# Recognising an Acidic, Aromatic Surface: An Antibody Fv Against a HicB Family Antitoxin

The surface considered here poses a mixed chemical problem. Aromatic and aliphatic side chains offer nonpolar area to a binder, but acidic residues lie among them, and so do asparagines and exposed backbone that call for hydrogen bonds. A binder must cover the greasy parts without leaving the charged and polar parts unanswered.

The target is a HicB family antitoxin of a type II toxin-antitoxin system from Salinicoccus; the sequence shown may be one domain of it. The binder is an antibody Fv, a paired VH and VL.

Target sequence: MRTVDDQMNLNYEVIVAEERDFDGTVYYVAFHEELFGIEGVGDTKEEAIQDLKQSKEIWFRNMIENDDYVPLPKNFER

Starting design, VH and VL: VH: EVQLVESGGGLVQPGGSLRLSCAASGFSLSNADMHWVRQAPGKGLEWVASIKSDGDTKYYADSVKGRFTISADTSKNTAYLQMNSLRAEDTAVYYCARASKRPYQPIDYWGQGTLVTVSS VL: DIQMTQSPSSLSASVGDRVTITCRASQSIGLLLAWYQQKPGKAPKLLIYSALFLQSGVPSRFSGSRSGTDFTLTISSLQPEDFATYYCQQYGSYPYTFGQGTKVEIK

Structure prediction before any mutation:
């Protein structure tokens, strides 16, 4: 059985992309390919990565509470 | 400064054709999936068609398959909806919309819409 | 195809009330659900993405939640500018589908 803390300690690769807001302002989006529908955003790449960490906790909690499948990192070994 | 401007709407008789355009600015179509969503007068939203950022992968609602064609021209940064064999039930405001090209992204920008009226 | 059943179809509430709108998916969609606000004569605006997360620039009185295939949009303290129609939309698989909408009237 995995807890939220267990999932947060797994090594998911972070991808950071540059995006534009509805007024054209540039910002950064961080995400993991394995974890659909979550992202972090920020004015810098570092802020986006930190925001992703916070969003991941909320996402993992919801998925675990609903008994949904949570993907492991692509390179995970048992 | 992201903008989507639809054009090409109007009054057309049943069986007729129209071509809608969606001029995009503030981003490149090569970095976005584009969607058409329609709303009949006084009704809810209905997804119509999508084209992925590759310009080749396309999806259509069953109600428009075989009659509508979505396309994109990256040199003009414009998406299109060719609508053929129009029916009265196609009467709606047609919105152009975008999502980032990453998988499973929500529509985050909408145009203001263009009205298509199909009537005798 | 995934049907999105939204309720109620309309509601009236006073400024300051807590308002809850629900949407049920006919199949599992995980968290791939968005909430949109549409004011008369305007295009829809994204409020909540991935069921749980507030879009940038959206007031914090809006929130989303999920239990199984049941999704909820909550407005914690209704404001006069929140008069609008709200739609849920799944974006987990094509064809994309919307709920039928909830009209919120201020009284």
């Amino acid at each position: 059985m995995r807890t939220v803390d267990d999932q947060m300690n797994l090594n998911y690769e972070v991808i950071v992309a540059e995006e534009r807001d509805f007024d054209g302002t540039v910002y950064y989006v961080a995400f993991h390919e394995e974890l659909f529908g979550i992202e972090g955003v920020g004015d810098t790449k570092e802020e986006a990565i930190q925001d992703l960490k916070q969003s991941k906790e909320i996402w993992f909690r919801n998925m675990i509470e609903n008994d949904d499948y949570v993907p492991l990192p692509k390179n995970f070994e048992r | 400064e992201v903008q989507l401007v639809e054009s090409g709407g109007g009054l057309v008789q049943p069986g007729g054709s129209l071509r809608l355009s969606c001029a995009a600015s503030g981003f490149s179509l090569s970095n976005a999936d584009m969607h058409w969503v329609r709303q009949a007068p006084g009704k809810g939203l209905e997804w119509v068609a999508s084209i992925k950022s590759d310009g080749d992968t396309k999806y259509y609602a069953d109600s428009v398959k075989g009659r509508f064609t979505i396309s994109a021209d990256t040199s003009k940064n414009t998406a299109y909806l060719q609508m053929n064999s129009l029916r009265a039930e196609d009467t709606a405001v047609y919105y152009c919309a975008r999502a980032s090209k990453r998988p499973y992204q929500p529509i985050d920008y909408w145009g203001q819409g263009t009205l298509v009226t199909v009537s005798s | 195809d995934i049907q999105m059943t939204q309720s109620p179809s309309s509601l009236s509430a006073s400024v300051g009330d807590r308002v809850t709108i629900t949407c049920r998916a006919s199949q599992s969609i995980g968290l791939l659900l968005a909430w949109y606000q549409q004011k008369p004569g305007k295009a829809p605006k994204l409020l909540i993405y991935s069921a749980l997360f507030l879009q940038s620039g959206v007031p914090s009185r809006f929130s989303g939640s999920r239990s199984g295939t049941d999704f909820t949009l909550t407005i914690s303290s209704l404001q006069p500018e929140d008069f609008a129609t709200y739609y849920c939309q799944q974006y987990g698989s094509y064809p994309y589908t919307f709920g039928q909408g909830t009209k919120v009237e201020i009284k």

Binder residues carry the prefix H: or L: for heavy or light chain, and target residues are called target residues. Numbering runs sequentially along each chain shown, not by an antibody scheme. Structures and outcomes alike are computed, not measured, so whether any variant really binds is unknown.

In the starting model, the light chain faces the target helix that carries Ile58, Trp59, Asn62, Met63 and Asn66. L:Phe53 lies against target Ile38, Ser55, Ile58 and Trp59, while L:Arg66 pairs with target Asp68 and hydrogen-bonds to target Asn62. The third heavy-chain loop, CDR-H3, covers the strands and the neighbouring loop: H:Arg102 forms salt bridges with target Glu19 and Glu39, and H:Tyr104 rests on target Phe36. This design is the first reference. Each variant is built on the reference of the moment, and replaces it only if predicted to be better.

## 1. L:p.Leu32Ile with L:p.Leu52Ala

These replacements fall in CDR-L1 and CDR-L2. With L:p.Leu32Ile and L:p.Leu52Ala together, the binder is predicted to bind the target far less avidly, and the reference stands. L:Leu32 has only marginal contact with target Phe36 and Gly37, whereas L:Leu52 packs against target Asn62. The variant has no reliably modelled placement, so its new contacts cannot be read. Alanine's smaller nonpolar surface may contribute, but the pair does not show which replacement matters.

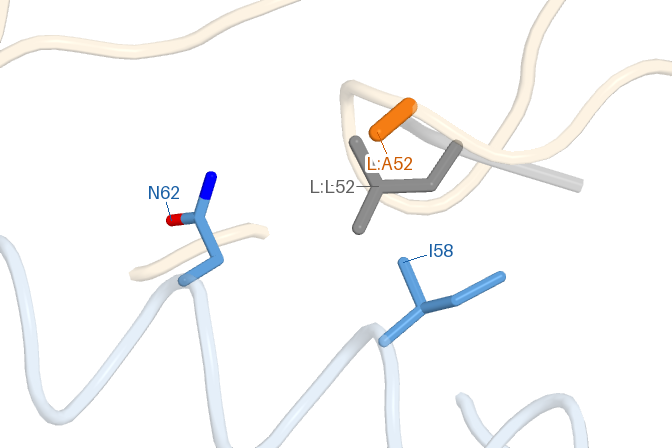
Close-up of L:p.Leu52Ala with target Ile58 and Asn62; the old side chain is gray, the new one orange and the target's residues blue. Throughout, dashed lines are the polar contacts of just the one model drawn; the text goes by what most predictions agree on, which may be fewer bonds.

## 2. L:p.Leu32Phe

This replacement puts an aromatic ring at the CDR-L1 position near target Phe36 and Gly37. Versus the reference, the L:p.Leu32Phe variant is predicted to be an equally good binder, so the reference is kept. Leucine makes only slight contact here; phenylalanine packs on target Phe36, and H:Pro103 comes to rest on the same residue. Aromatic and nonpolar groups suit one another, yet the contacts do not explain why this extra packing brings no predicted gain.

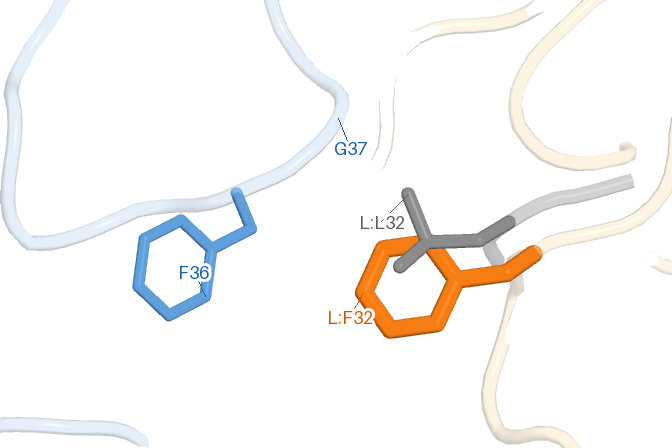
Close-up of L:p.Leu32Phe with target Phe36 and Gly37.

## 3. L:p.Ser50Pro with L:p.Phe53Gln

Both replacements lie in CDR-L2. Following L:p.Ser50Pro and L:p.Phe53Gln, predicted binding to the target is greatly reduced, and the reference is unchanged. The side chain of L:Ser50 hydrogen-bonds to the backbone of target Gly37, and L:Phe53 packs among target Ile38, Ser55, Ile58 and Trp59. No dependable arrangement emerges for the variant. Proline cannot supply serine's hydroxyl, and glutamine is a polar substitute for a nonpolar ring; either loss may be to blame, and the pair leaves them unseparated.

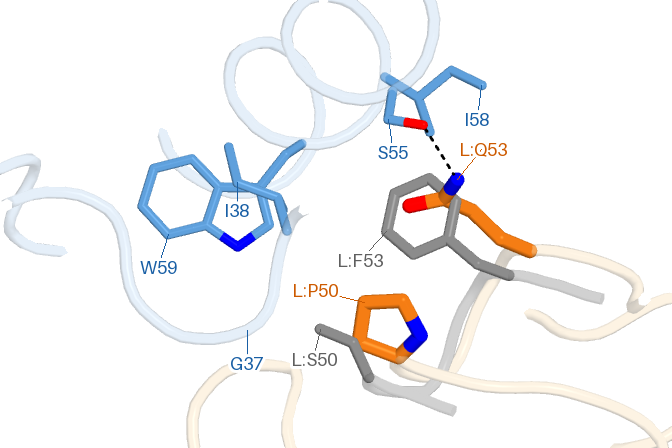
Close-up of L:p.Ser50Pro and L:p.Phe53Gln with target Gly37, Ile38, Ser55, Ile58 and Trp59.

## 4. H:p.Gly26Phe with H:p.Gln105Met

One replacement is in CDR-H1, the other in CDR-H3. If H:p.Gly26Phe and H:p.Gln105Met are made together, binding to the target is predicted to be better, and this variant becomes the new reference. H:Gly26 sits at the margin near target Arg20; H:Phe26 is still marginal, now near target Phe22. At position 105, glutamine's slight contact with target Glu39 becomes packing by methionine, while L:Ser50 loses its packing on target Gly37. Methionine's nonpolar chain may account for the fuller contact, but the gain belongs to the pair.

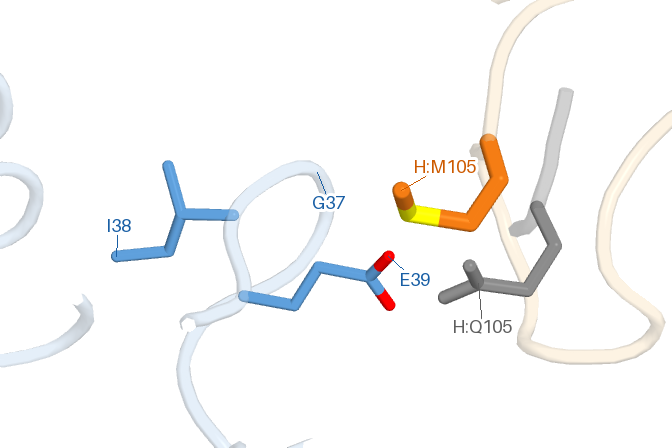
Close-up of H:p.Gln105Met with target Gly37, Ile38 and Glu39.

## 5. L:p.Leu32Phe

The replacement from the second variant is now made on the new reference. Grafting L:p.Leu32Phe onto it is predicted to leave its grip on the target essentially unchanged, and the reference stays. L:Leu32 lies only at the edge of target Gly37, whereas phenylalanine packs on target Phe36, again joined by H:Pro103. Meanwhile L:Leu31 gives up its packing on target Asn62. That loss may offset the aromatic gain, though the contacts alone cannot settle the balance.

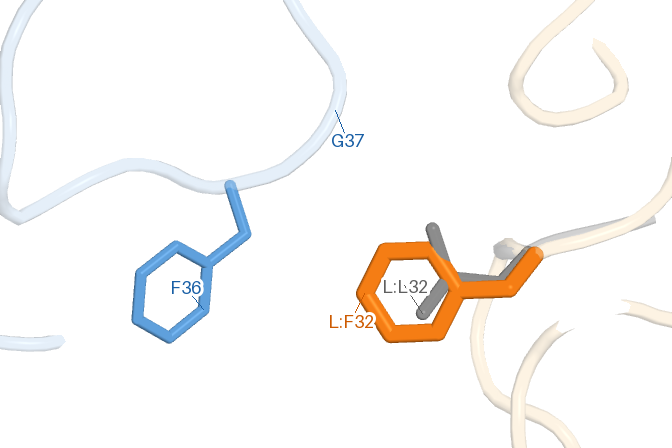
Close-up of L:p.Leu32Phe on the newer reference, with target Phe36 and Gly37.

## 6. L:p.Leu31Val with L:p.Leu52Thr

Here two leucines facing the target's helix are replaced, one in CDR-L1 and one in CDR-L2. With L:p.Leu31Val and L:p.Leu52Thr, the binder is predicted to bind the target far less avidly; the reference is retained. L:Leu31 packs on target Trp59, Asn62 and Met63, and L:Leu52 on target Asn62. The variant's pose is too uncertain to yield contacts. Both new side chains are smaller than leucine, and threonine is also more polar, so lost nonpolar cover is a plausible cause, with no way to divide it between the two.

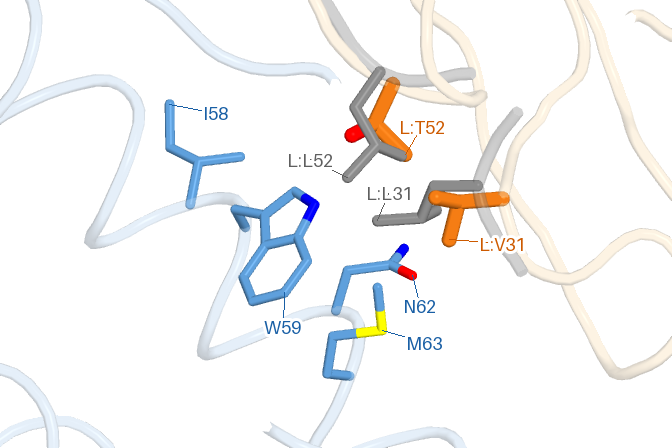
Close-up of L:p.Leu31Val and L:p.Leu52Thr with target Ile58, Trp59, Asn62 and Met63.

## 7. L:p.Phe53His

This single replacement exchanges one aromatic ring in CDR-L2 for a more polar one. Versus the reference, the L:p.Phe53His variant is predicted to be a much weaker binder, and it is not carried forward. Phenylalanine packs on target Ile38, Ser55, Ile58 and Trp59; histidine keeps the first three but loses target Trp59. The ring's greater polarity probably suits this largely nonpolar setting less well.

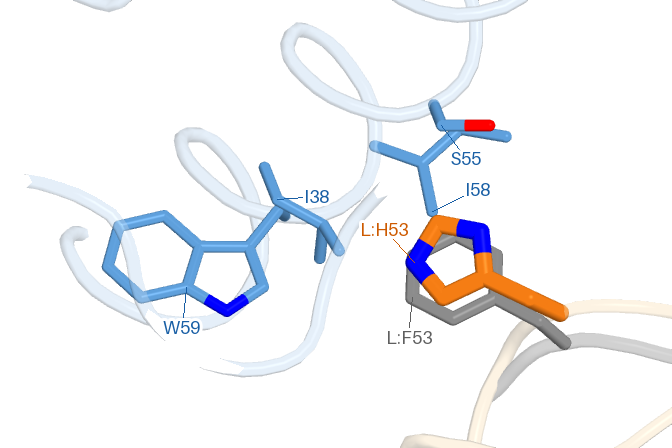
Close-up of L:p.Phe53His with target Ile38, Ser55, Ile58 and Trp59.

## 8. L:p.Gly30Asn

The replacement gives a side chain to a CDR-L1 position that has none. Following L:p.Gly30Asn, predicted binding to the target is enhanced, and the variant becomes the reference. L:Gly30 lies at the fringe of target Asp68, while L:Asn30 packs on target Phe36. The simplest inference is that a side chain of some size is useful here, where glycine offers almost no surface.

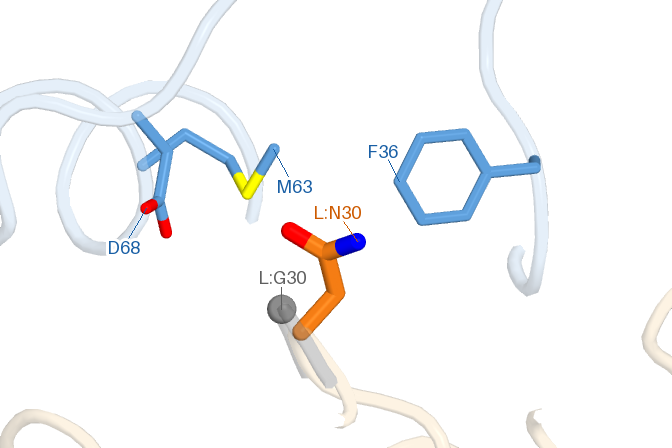
Close-up of L:p.Gly30Asn with target Phe36, Met63 and Asp68.

## 9. H:p.Arg102Gly

This replacement removes a long, positively charged side chain from CDR-H3. If H:p.Arg102Gly is made, binding to the target is predicted to be poorer, so the reference remains. H:Arg102 packs on target Phe31 and forms a salt bridge with target Glu39; glycine keeps only slight contact with target Phe31. H:Pro103 gains packing on target Phe31, Glu33 and Phe36, while the backbone hydrogen bond from L:Arg66 to target Asn62 disappears. The new nonpolar contacts apparently do not make up for the missing charge pairing.

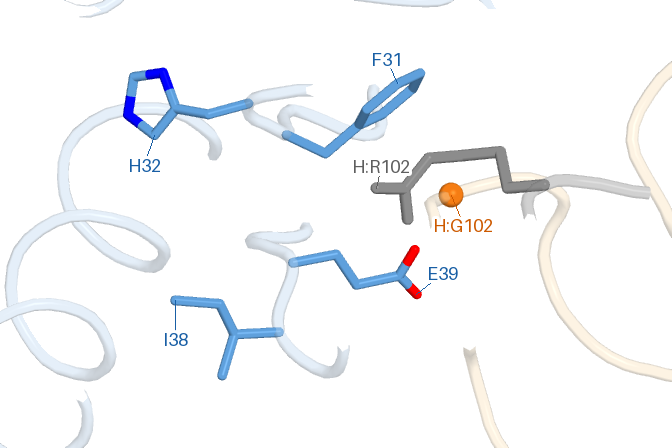
Close-up of H:p.Arg102Gly with target Phe31, His32, Ile38 and Glu39.

## 10. H:p.Arg102Pro with L:p.Leu52Thr

One replacement is in CDR-H3 and the other in CDR-L2. Grafting H:p.Arg102Pro and L:p.Leu52Thr onto the reference is predicted to loosen its grip on the target severely, and neither is kept. H:Arg102 supplies the salt bridge to target Glu39 and packing on target Phe31; L:Leu52 packs on target Ile58 and Asn62. The variant's placement cannot be trusted. Proline, like glycine, lacks the positive charge, which probably contributes, but the share due to threonine is unknown.

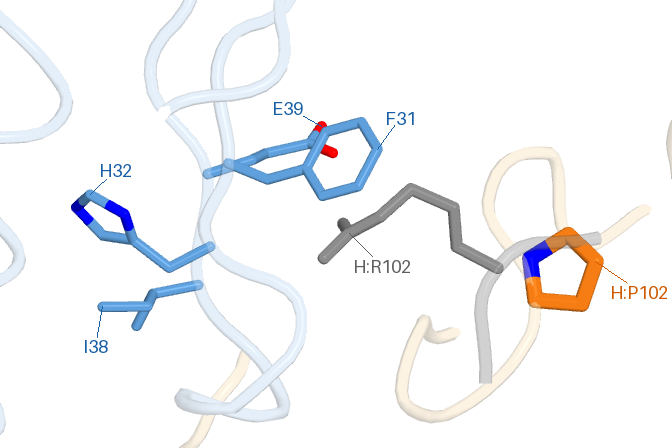
Close-up of H:p.Arg102Pro, with the variant laid onto the earlier design's pose, and target Phe31, His32, Ile38 and Glu39.

## 11. L:p.Phe53Ser

The CDR-L2 ring is here exchanged for a small, polar side chain. With L:p.Phe53Ser, the binder is predicted to bind the target far less avidly, and the reference is unaltered. L:Phe53 packs on target Ile38, Ser55, Ile58 and Trp59. For serine, no trustworthy pose is available. Its small hydroxyl-bearing side chain cannot provide comparable nonpolar cover, a likely reason for the loss.

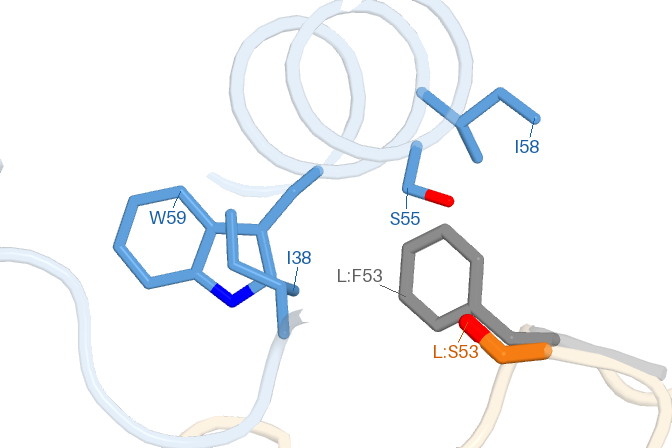
Close-up of L:p.Phe53Ser with target Ile38, Ser55, Ile58 and Trp59.

## 12. H:p.Tyr104Asp

The replacement puts an acid in CDR-H3, beside target Phe36. Versus the reference, the H:p.Tyr104Asp variant is predicted to be the weaker binder, and it is set aside. Tyrosine packs on target Phe36, and so does aspartate, so the listed contacts do not reveal the difference. One possible reason is that a negative charge is unwelcome on a surface that already holds acids such as target Glu39.

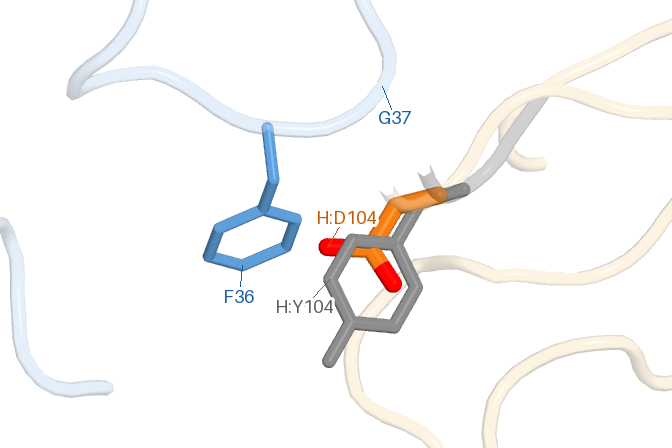
Close-up of H:p.Tyr104Asp with target Phe36 and Gly37.

## 13. L:p.Leu31Phe

A CDR-L1 leucine facing the target's helix gives way to a larger aromatic residue. Following L:p.Leu31Phe, predicted binding to the target is greatly reduced, and the reference stays in place. L:Leu31 packs on target Trp59, Asn62 and Met63, but the phenylalanine variant has no well-defined placement. Both side chains are nonpolar, so the ring's greater bulk is the likelier difficulty.

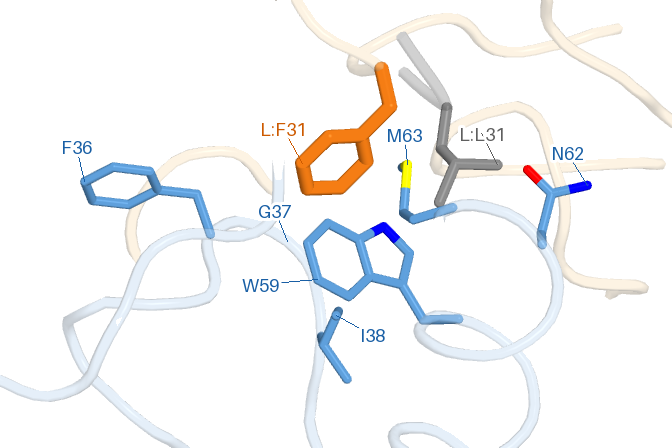
Close-up of L:p.Leu31Phe with target Phe36, Gly37, Ile38, Trp59, Asn62 and Met63.

## 14. H:p.Phe26Trp with L:p.Leu32Phe

One replacement enlarges a ring in CDR-H1; the other brings phenylalanine back to CDR-L1. If H:p.Phe26Trp and L:p.Leu32Phe are made, binding to the target is predicted to be better, and the pair forms the new reference. H:Phe26 packs on target Phe22, and tryptophan extends this to target Asp21. L:Phe32 packs on target Phe36, as L:Leu32 does. Elsewhere, H:Pro103 gains target Phe36, H:Tyr109 gains a hydrogen bond to target Asp21, and L:Asn30 shifts from target Phe36 to Met63. Tryptophan's larger aromatic surface may help; L:p.Leu32Phe alone was predicted neutral on two earlier references, but no variant separates the two here.

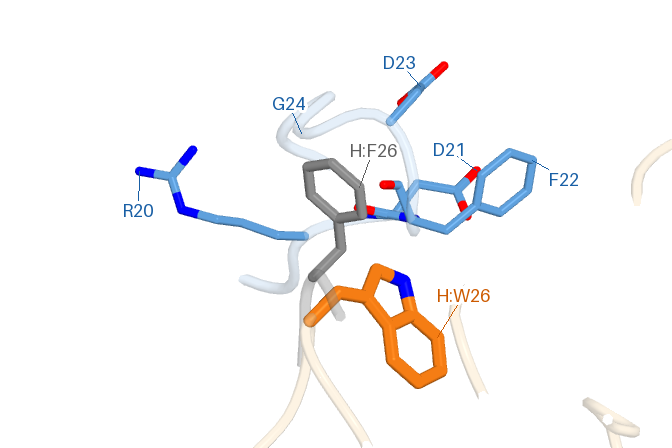
Close-up of H:p.Phe26Trp with target Arg20, Asp21, Phe22, Asp23 and Gly24.

## 15. L:p.Asn30Val

This replacement exchanges a polar CDR-L1 side chain for a branched, nonpolar one. Grafting L:p.Asn30Val onto the reference is predicted to improve its grip on the target, and the variant becomes the reference. Asparagine and valine both pack on target Met63, so the kind of contact is unchanged. Valine's nonpolar character probably suits methionine better.

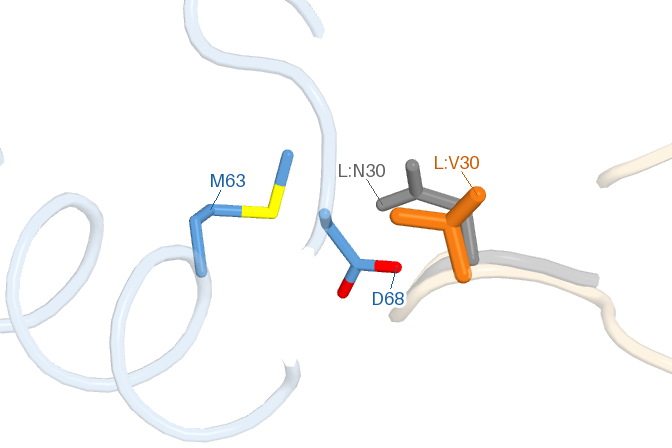
Close-up of L:p.Asn30Val with target Met63 and Asp68.

## 16. H:p.Tyr104Arg

The CDR-H3 tyrosine is replaced by a long, positively charged residue. With H:p.Tyr104Arg, the binder is predicted to bind the target about as before, so the reference is kept. Both tyrosine and arginine pack on target Phe36. Arginine's long side chain can evidently maintain that contact in the model, and its positive charge may be tolerated near the target's acids.

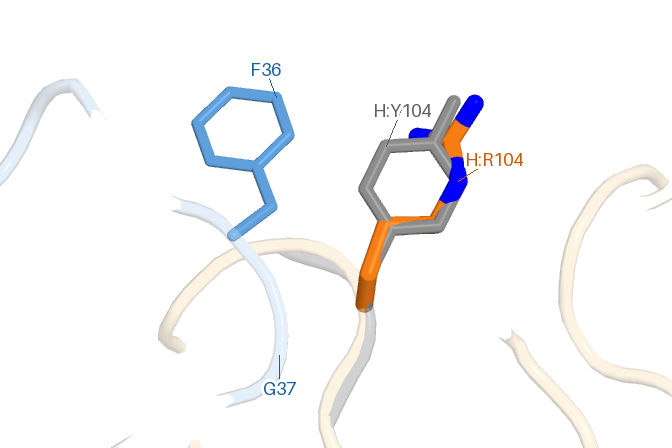
Close-up of H:p.Tyr104Arg with target Phe36 and Gly37.

## The best design and what the target wants

The best design is the one reached with L:p.Asn30Val. It differs from the start at four positions, H:Trp26, H:Met105, L:Val30 and L:Phe32, and is predicted to bind far better than the starting design.

Final design, VH and VL: VH: EVQLVESGGGLVQPGGSLRLSCAASWFSLSNADMHWVRQAPGKGLEWVASIKSDGDTKYYADSVKGRFTISADTSKNTAYLQMNSLRAEDTAVYYCARASKRPYMPIDYWGQGTLVTVSS VL: DIQMTQSPSSLSASVGDRVTITCRASQSIVLFLAWYQQKPGKAPKLLIYSALFLQSGVPSRFSGSRSGTDFTLTISSLQPEDFATYYCQQYGSYPYTFGQGTKVEIK

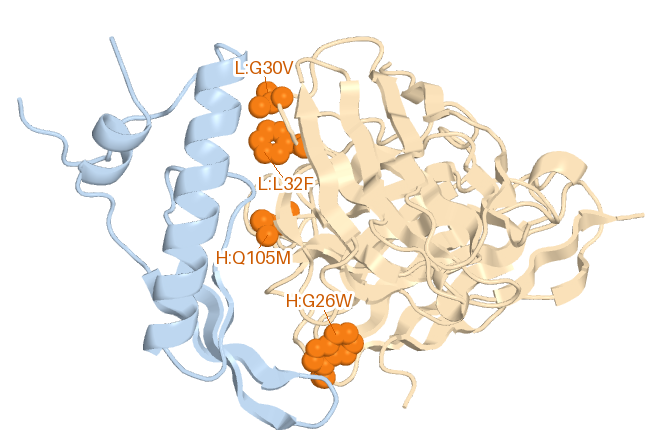
The whole final complex, with the target pale blue, the binder pale orange and the side chains that differ from the start shown as orange spheres.

The predictions favor, above all, a phenylalanine at L:53, set among target Ile38, Ser55, Ile58 and Trp59. Histidine and serine each cost a great deal there on their own, and glutamine failed alongside a second replacement. Position L:31, facing target Trp59 and Met63, favors leucine: phenylalanine alone is predicted to be far worse, while valine was tried only in a pair. Leucine at L:52 and serine at L:50 are also best kept, but with less certainty, since their replacements never appeared alone.

On the heavy chain, H:102 calls for a positive charge to meet target Glu39. Glycine alone weakens the predicted binding, and proline did badly in company. At H:104, beside target Phe36, tyrosine and arginine are predicted to serve equally well, whereas aspartate does not; an added negative charge is best avoided there.

Other positions reward filling. L:30 improves from glycine to asparagine and again to valine, which packs on target Met63. An aromatic residue at H:26, near target Phe22, and methionine at H:105, near target Glu39, both belong to improved designs, though each arrived with a partner and cannot claim the gain alone. Phenylalanine at L:32 is acceptable, but neutral when tested singly.

L:Arg66, which pairs with target Asp68 and hydrogen-bonds to target Asn62, was never varied. Its contacts argue for leaving it in place, but its importance remains untested. In short, the predictions favor well-fitted nonpolar side chains against the helix, a positive charge facing target Glu39, and caution about polar or oversized replacements where the light chain meets target Trp59.